# Fitting a nanobody to a helical surface of a chemoreceptor zinc-binding protein

One lysine stands out at this site on the chemoreceptor zinc-binding domain-containing protein of Roseicella aquatilis. Its charged tip pairs with two acidic side chains of the starting nanobody, while two leucines rest against it.

Target sequence: MTGFPRVPSRIVNCGAVRMSEFLNSAISAHLSWKGQLRRAMESPTSLNVAEAESDCLCSLGKWLQGTKGKERDSSEFKSLVASHATFHKAAGRVARLIQAGKQQEATAALEGGEFATASKETVKAIMALKTKLAAA

Starting nanobody: QVQLVEYGGGSVQAGGYLRLSCVASGSDFFILDAGWYRQAPGKERELVASIDLLGKTNYADSVKGRFTISRDNAKNTVYLQMNSLKPEDTAVYYCAAEIYTRGLSTYWGQGTQVTVSS

Predicted structure:
Amino acid sequence: MTGFPRVPSRIVNCGAVRMSEFLNSAISAHLSWKGQLRRAMESPTSLNVAEAESDCLCSLGKWLQGTKGKERDSSEFKSLVASHATFHKAAGRVARLIQAGKQQEATAALEGGEFATASKETVKAIMALKTKLAAA
Amino acid sequence: QVQLVEYGGGSVQAGGYLRLSCVASGSDFFILDAGWYRQAPGKERELVASIDLLGKTNYADSVKGRFTISRDNAKNTVYLQMNSLKPEDTAVYYCAAEIYTRGLSTYWGQGTQVTVSS
């Protein structure tokens, strides 16, 4: 028996509908980080700092890394790569403050405009790519 | 296209409550920031409450502690719970939202009348 390489394996399917569902799920996953980080302030042992700070461990990050060919040249793809990396830097900063026990600083960073801006830019970039792929 | 429609307006006695809903419909859109505005006769439209995509809220001083904005992204709906209503809350209430479709634009609902009688 042979396994199949999957990138990203849990969303491999046919048709634009499944790509749209994947990108909608990516939006939801990234918006959930604020709640996850807030809960980690109450229970720090639940925190996965590596996952928070890395732009290549989540499903979207793995898909971006695995995408090949001319799709990487589009402005929508490049903008998503950049905004997604910025988001995980912001999430990672909060996560490291929580891990260091700096609750007031972590709260300020999580509630601050930088995190909200990074989140908004990532959602906009996902939506822009989604629109581009639907038009193709 | 995306369309915003307000629901839940009406008449109520002072001290009463109302819940407004703003429902967005269409295909392939996402609501970023949203808010409720109101305009009383002869007055300028004013921001009542806003909510960002992560749930952070802001309120006009005149409604703090009485009104609550919330959102349900799965239903593409923004709510305004209005408690302890006063006659000065009488106005047309408008939903507005930054919505991404093929680009980012601000959309407005048609407005819903809220009347609070003494």
């Amino acid at each position: 028996m042979t396994g199949f390489p999957r990138v990203p394996s849990r969303i491999v399917n046919c048709g634009a509908v499944r790509m749209s569902e994947f990108l909608n799920s990516a939006i939801s996953a990234h918006l959930s980080w604020k709640g996850q980080l807030r809960r980690a302030m109450e229970s720090p042992t639940s925190l996965n700092v590596a996952e928070a700070e890395s732009d290549c461990l989540c499903s979207l990050g793995k898909w971006l890394q695995g995408t090949k060919g001319k799709e990487r040249d589009s402005s929508e793809f490049k903008s998503l790569v950049a905004s997604h990396a910025t988001f995980h830097k912001a999430a990672g900063r909060v996560a490291r403050l929580i891990q260091a026990g700096k609750q007031q600083e972590a709260t300020a960073a999580l509630e601050g405009g930088e995190f909200a801006t990074a989140s908004k830019e990532t959602v906009k970039a996902i939506m822009a790519l989604k629109t581009k792929l639907a038009a193709a | 296209q995306v369309q915003l429609v307000e629901y839940g307006g009406g008449s109520v006695q002072a001290g009463g409550y109302l819940r407004l809903s703003c429902v967005a419909s269409g295909s392939d859109f996402f609501i970023l920031d949203a808010g409720w505005y109101r305009q009383a006769p002869g007055k300028e439209r004013e921001l009542v409450a806003s909510i960002d995509l992560l749930g952070k809220t802001n309120y006009a001083d005149s409604v703090k502690g009485r009104f609550t904005i919330s959102r349900d992204n799965a239903k593409n709906t923004v709510y305004l719970q209005m408690n302890s209503l006063k006659p000065e809350d009488t106005a047309v209430y408008y939903c507005a939202a930054e919505i991404y479709t093929r680009g980012l634009s601000t959309y407005w609902g048609q407005g819903t009348q809220v009347t609070v009688s003494s």

All structures and effects on binding described here come from computer modelling, not from measurement. Numbering runs sequentially along each chain.

The lysine is the target's Lys120, and its acidic partners are the binder's Asp33 and Glu98. Nearby, the target's Ile27, Leu31, Val123 and Met127 form a nonpolar patch. All three binding loops, CDR1, CDR2 and CDR3, reach this helical surface. Each variant is built on the best design so far and compared with it.

## The nonpolar patch and the loops above it

The first variant changes Phe30 to Ser and Ile31 to Leu in CDR1, and predicted affinity falls sharply. Phe30 spans the target's Ile27, Leu31, Val123 and Met127, whereas Ile31 has no lasting contact. The variant cannot be placed reliably on the target, probably because a small, polar serine leaves the patch uncovered.

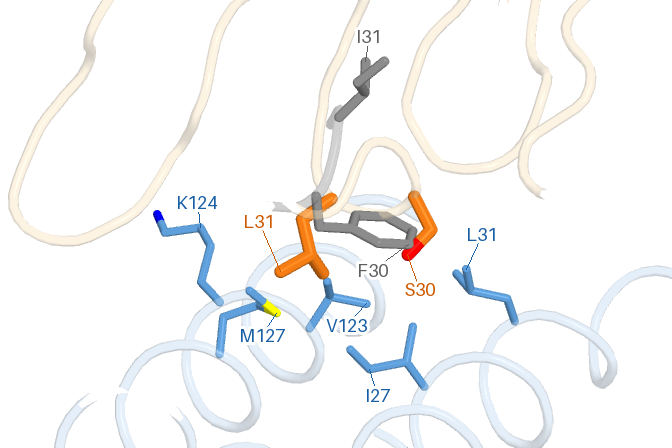
Phe30 to Ser and Ile31 to Leu, overlaid on the earlier pose, with old side chains gray, new ones orange, and target residues including Ile27, Leu31, Val123 and Met127 blue. Here and below, any dashes link polar atoms that lie close in one sampled model; the description keeps to bonds found in a majority of the models.

With Leu53 to Phe in CDR2 and Arg102 to Gly in CDR3, the modelled interface deteriorates badly. Leu53 nestles among the target's Leu31, Lys120 and Val123, while Arg102 only grazes Thr131. No clear binding mode remains. The ring may be too bulky for the leucine's place, or glycine may loosen CDR3.

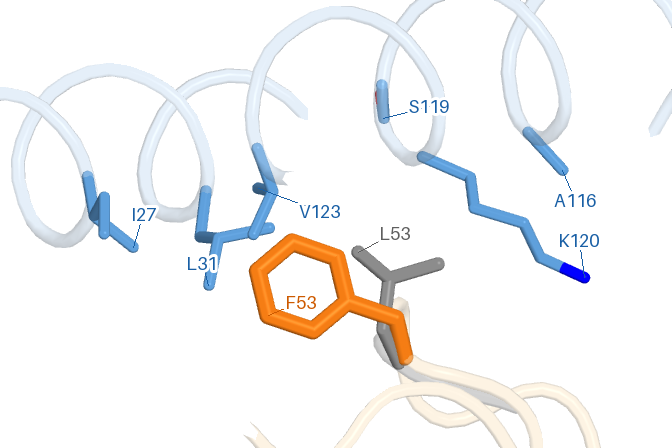
Leu53 to Phe on the earlier pose, with target Leu31, Lys120 and Val123.

Changing Phe29 to Ile in CDR1 and Gly55 to Asp in CDR2 has a positive predicted effect. Position 29 skims the target's Met127 before and after, and position 55 has no steady partner. The binder's Asp28, already salt-bridged to the target's Lys130, now also lies against it, so CDR1 may settle differently. Both changes are carried forward.

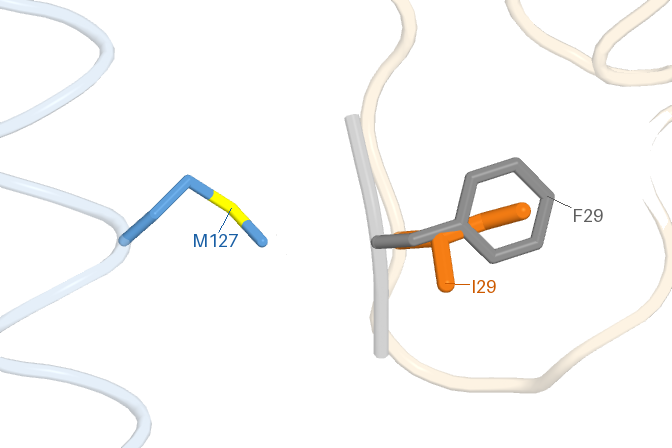
Phe29 to Ile beside target Met127.

## Around the target's Lys120 and Met127

In CDR3, Glu98 to Met and Tyr100 to Phe together make predicted affinity fall steeply. Glu98 pairs with the target's Lys120, and Tyr100 lies on Met127 and Ala128. The variant has no dependable pose. Losing the charge seems more serious than losing the tyrosine's hydroxyl, but the two are not tested apart.

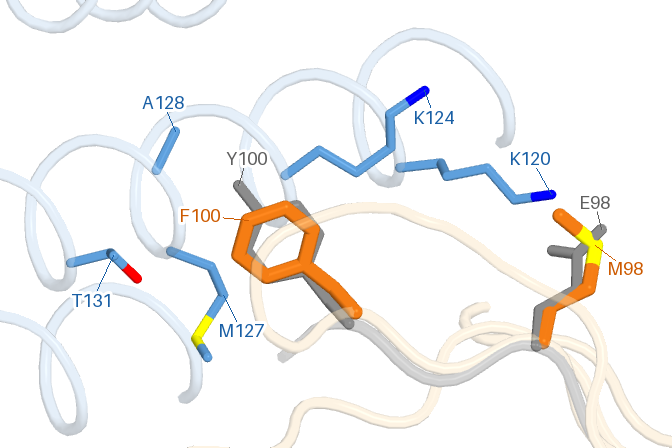
Glu98 to Met and Tyr100 to Phe on the earlier pose, with target Lys120, Met127 and Ala128.

The next variant combines Phe30 to Tyr, Leu53 to Ser and Tyr100 to Trp, and the predicted effect is strongly negative. All three original residues touch the nonpolar patch, and the new contacts cannot be established. Added polarity at 30 and 53, or a wider ring at 100, could each spoil the fit.

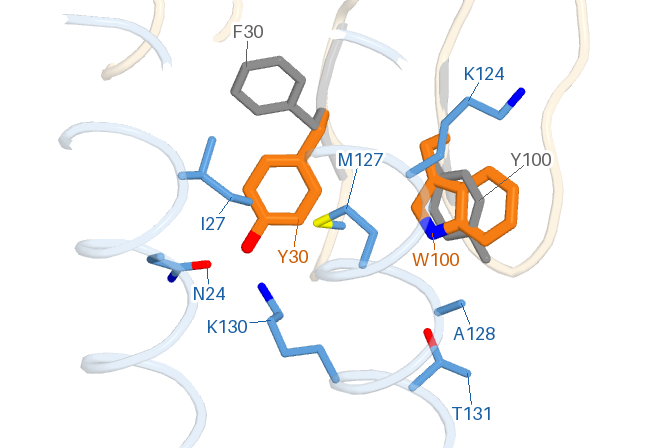
Phe30 to Tyr and Tyr100 to Trp on the earlier pose, with target Ile27, Met127 and Ala128.

When Ile29 to Phe accompanies Ile31 to Leu, the modelled interface deteriorates markedly. Position 29 still brushes the target's Met127, and position 31 still has no regular contact. However, the binder's Asp28 loses both its packing and its salt bridge with Lys130. Residues that hardly meet the target may therefore matter by positioning their neighbours.

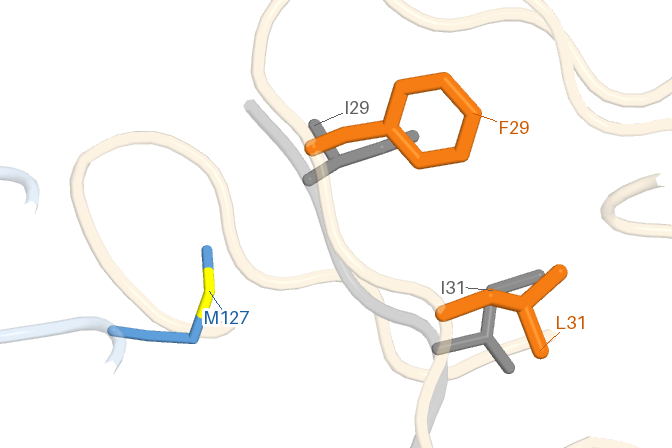
Ile29 to Phe and Ile31 to Leu, with target Met127.

Asp33 to Val in CDR1, paired with Tyr100 to Val, brings a large fall in predicted affinity. Valine cannot reproduce the salt bridge from Asp33 to the target's Lys120, and it is probably too short to cover Met127 and Ala128 as tyrosine does. No convincing bound arrangement emerges.

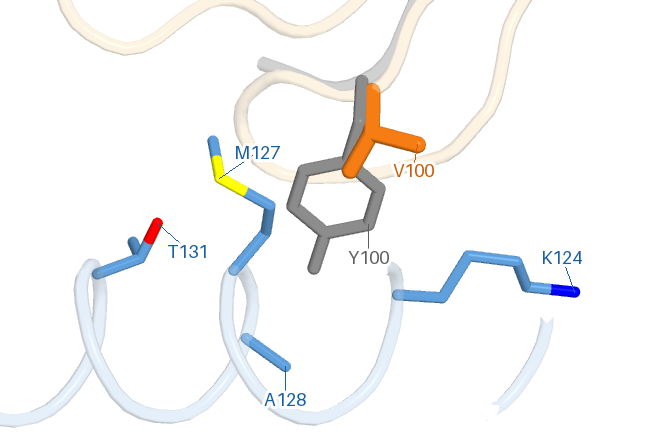
Tyr100 to Val on the earlier pose, with target Met127 and Ala128.

## The leucines at Val123 and the adjoining CDR3

A variant carrying Ile29 to Phe, Leu32 to Pro and Leu53 to Ile has a strongly negative predicted effect. Ile29 is peripheral, but both leucines press against the target's Lys120 and Val123. The nanobody's placement becomes uncertain. Proline may distort CDR1, and isoleucine, which branches closer to the backbone, may not fill the same space as leucine.

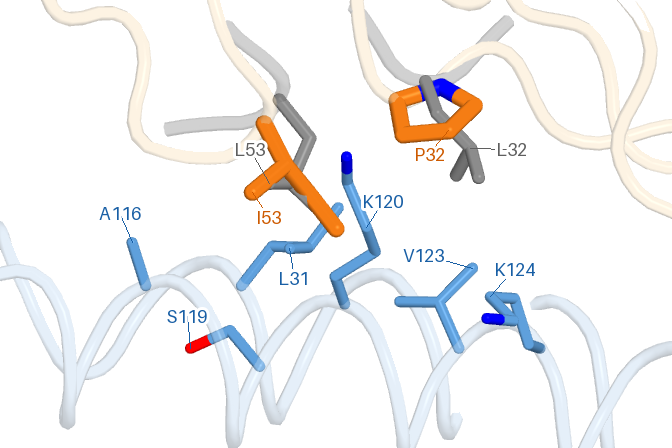
Leu32 to Pro and Leu53 to Ile on the earlier pose, with target Lys120 and Val123.

With Tyr100 to Asn and Leu104 to Tyr in CDR3, predicted affinity falls a long way. Leu104 has no consistent contact at this stage, so the simpler explanation is the loss of the ring over the target's Met127 and Ala128. Without a reliable pose, crowding by the new tyrosine cannot be excluded.

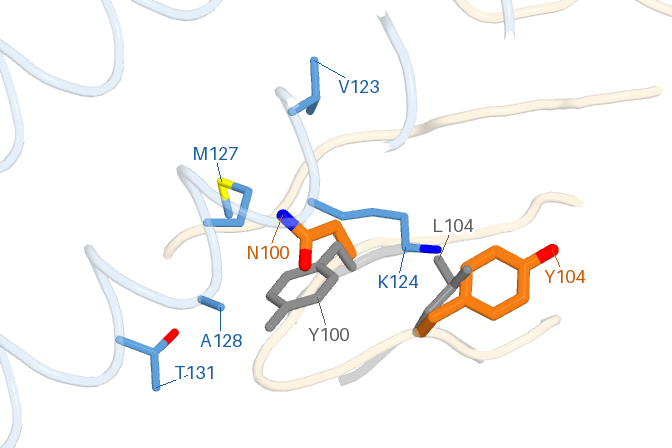
Tyr100 to Asn and Leu104 to Tyr on the earlier pose, with target Lys124, Met127 and Ala128.

Phe30 to Tyr is next joined by Leu53 to Lys, and the modelled interface deteriorates severely. Both original residues contact the target's Leu31 and Val123, and their replacements yield no well-defined complex. A hydroxyl and a charge are costly to bury, and the new lysine may also be repelled by Lys120.

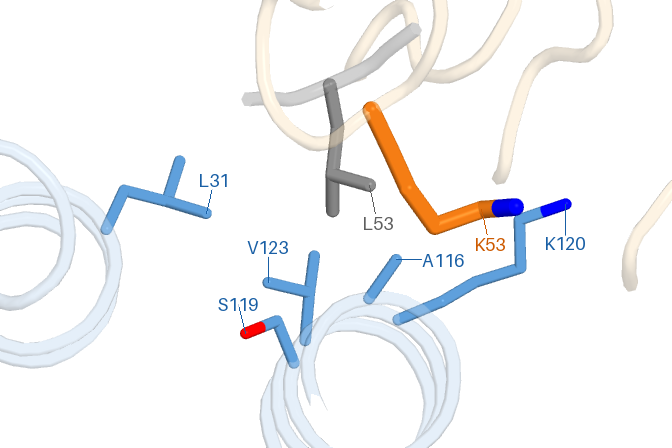
Leu53 to Lys on the earlier pose, with target Leu31, Lys120 and Val123.

For Leu32 to Pro, Leu53 to Lys and Tyr100 to Trp, the predicted effect is heavily negative. This alters both leucines at the target's Val123 as well as the ring on Met127, and leaves the binding mode unresolved. With all three loops disturbed, no single change can be blamed.

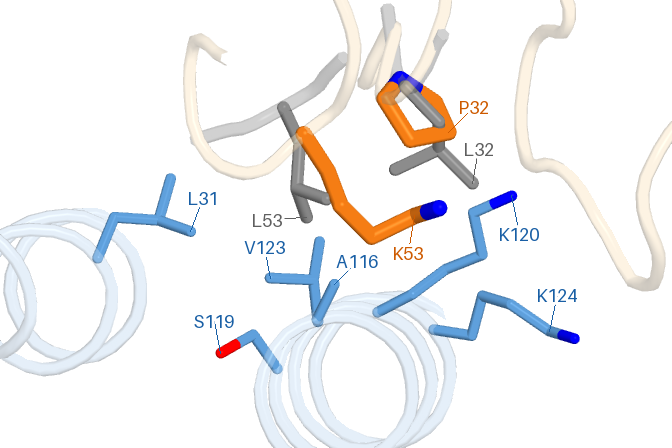
Leu32 to Pro and Leu53 to Lys on the earlier pose, with target Lys120 and Val123.

Combining Leu32 to Gln, Asp33 to Trp and Leu53 to Val makes predicted affinity fall sharply. All three original side chains meet the target's Lys120, two by packing and one by charge. The variant finds no settled position, plausibly because the lysine loses both an acidic partner and some nonpolar cover.

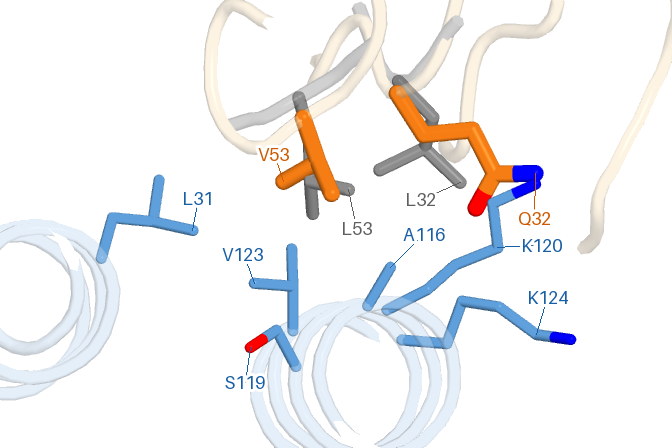
Leu32 to Gln and Leu53 to Val on the earlier pose, with target Lys120 and Val123.

Under Leu32 to Gly, Thr101 to Val and Leu104 to Met, the modelled interface deteriorates greatly. Glycine gives up the leucine's contacts with the target's Lys120, Val123 and Lys124. In CDR3, position 101 still grazes Thr131, and 104 still lacks a steady partner. The binder's Leu54 also loses target Leu31, and Tyr100 loses Ala128, although Arg102 gains packing against Thr131. The missing side chain at 32 is the likeliest cause.

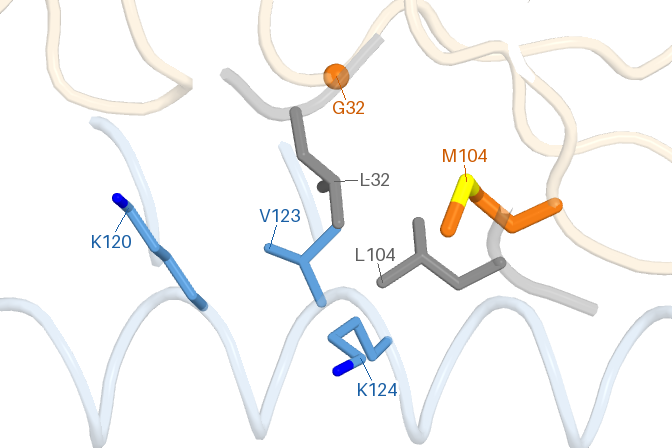
Leu32 to Gly and Leu104 to Met, with target Lys120, Val123 and Lys124.

Leu53 to Asp with Glu98 to Ala has a large negative predicted effect. Both original residues contact the target's Lys120, and the variant cannot be positioned with confidence. The acid added at 53 does not make up for the one removed at 98, perhaps because it would also face the nonpolar Leu31 and Val123.

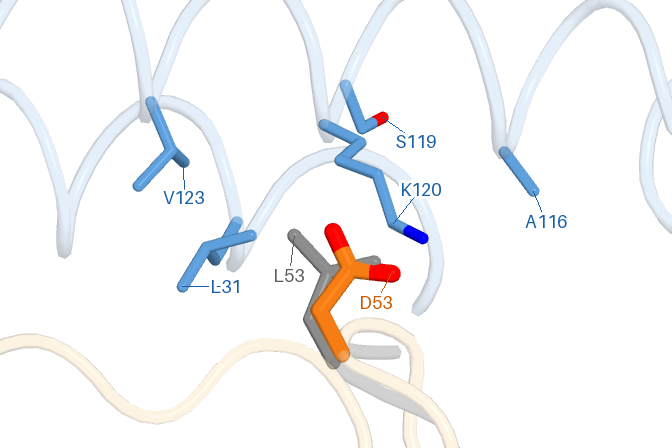
Leu53 to Asp on the earlier pose, with target Leu31, Lys120 and Val123.

When Tyr100 to Lys comes with Leu104 to Tyr, predicted affinity falls steeply. The ring on the target's Met127 and Ala128 gives way to a positive charge near Lys124, while the previously unengaged position 104 grows bulkier. Repulsion and lost packing are plausible causes, though there is no trustworthy pose to check.

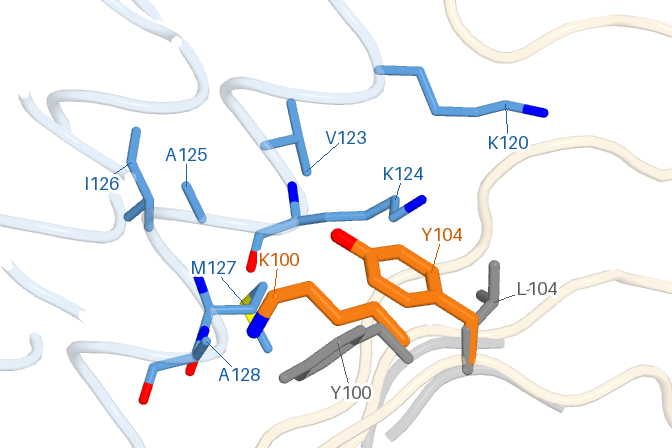
Tyr100 to Lys and Leu104 to Tyr on the earlier pose, with target Lys124, Met127 and Ala128.

## CDR1 along the helix from Lys120 to Ala134

The changes Asp28 to Leu, Asn58 to Lys and Thr106 to Asn affect one loop each, and predicted affinity rises. Position 28 trades its salt bridge and packing with the target's Lys130 for packing against Thr131. Positions 58 and 106 make no lasting contact either way. An exposed salt bridge competes with water, so nonpolar contact may be worth more here, although the leucine is not tested alone. All three changes are kept.

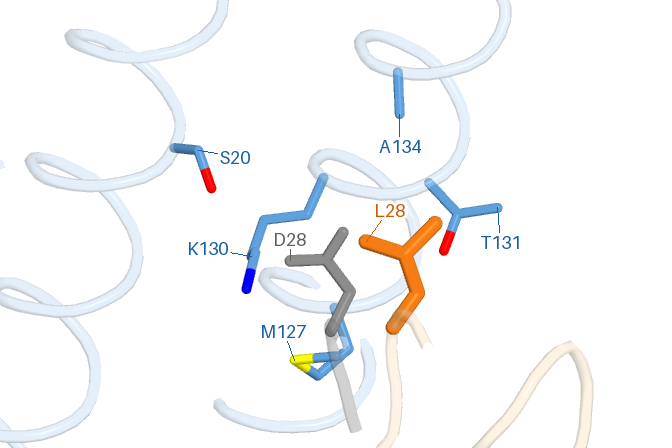
Asp28 to Leu, with target Lys130, Thr131 and Ala134.

Ile31 to Leu in CDR1 and Ser105 to Lys in CDR3 leave predicted affinity about level. Neither position engages the target before or after, and the changes are not kept. Leucine at 31 thus looks tolerable here, which points suspicion at its earlier companions, Ser30 and Phe29.

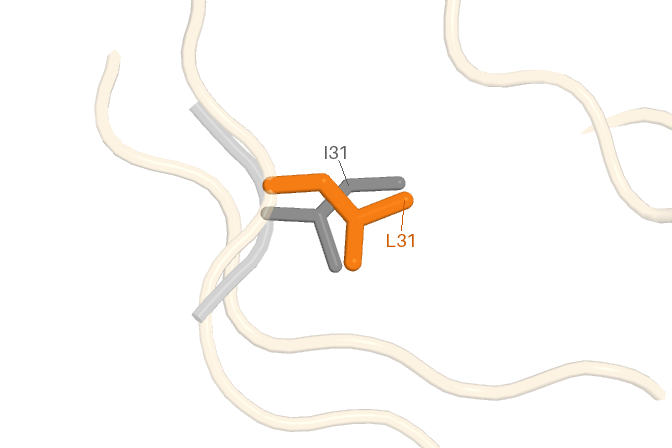
Ile31 to Leu, with no target residue near enough to draw.

With Leu32 to Met and Thr101 to Trp, the modelled interface improves. In the best design so far, Leu32 touches the target's Lys120 and Lys124, whereas methionine touches Lys120 and Val123. Trp101 lacks even the threonine's glancing contact with Thr131. Elsewhere, the binder's Leu28 gains Lys130, and Tyr100 loses a contact with Lys124. Flexible methionine may fit the patch better, though tryptophan could contribute indirectly. Both changes are kept.

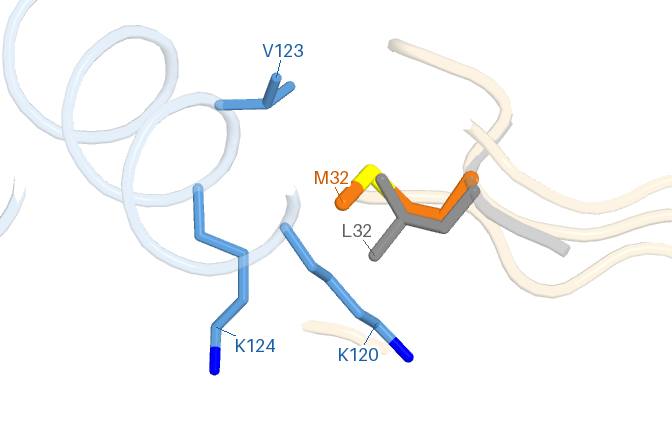
Leu32 to Met, with target Lys120, Val123 and Lys124.

## The interface as a whole

This last variant is the best overall, with predicted affinity far above that of the start. It carries Asp28 to Leu, Phe29 to Ile, Leu32 to Met, Gly55 to Asp, Asn58 to Lys, Thr101 to Trp and Thr106 to Asn, and its interface is modelled with confidence.

Final nanobody: QVQLVEYGGGSVQAGGYLRLSCVASGSLIFIMDAGWYRQAPGKERELVASIDLLDKTKYADSVKGRFTISRDNAKNTVYLQMNSLKPEDTAVYYCAAEIYWRGLSNYWGQGTQVTVSS

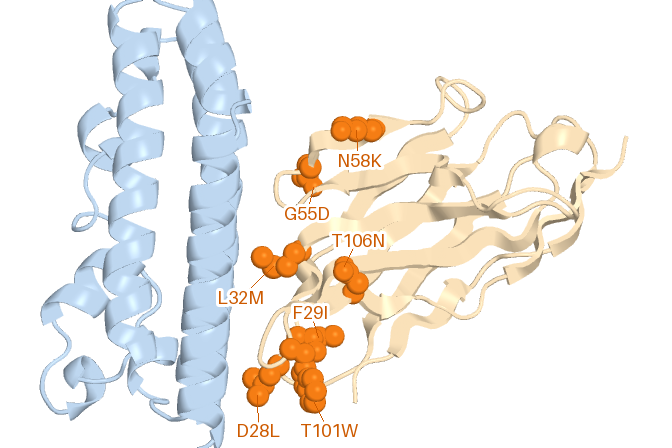
The final complex, with the target pale blue, the binder pale orange, and side chains that differ from the start as orange spheres.

The predictions favor a binder that covers the nonpolar patch and offers the target's Lys120 two acids, Asp33 and Glu98. The binder's Phe30 spreads an aromatic ring across the patch, Leu53 and Met32 supply medium-sized nonpolar chains at Lys120 and Val123, and Tyr100 covers Met127 and Ala128.

Three more binder leucines complete the modelled interface. Leu54 meets the target's Lys34, Phe115, Ala116 and Ser119, Leu104 now rests on Lys124, and Leu28 reaches Lys130, Thr131 and Ala134, where an acid appears dispensable.

The predictions argue against removing either acid at Lys120, putting glycine, proline or glutamine at 32, or replacing Phe30, Leu53 or Tyr100, even with close relatives. Because every variant carries several changes, these preferences are inferred from combinations and are less certain for any one position.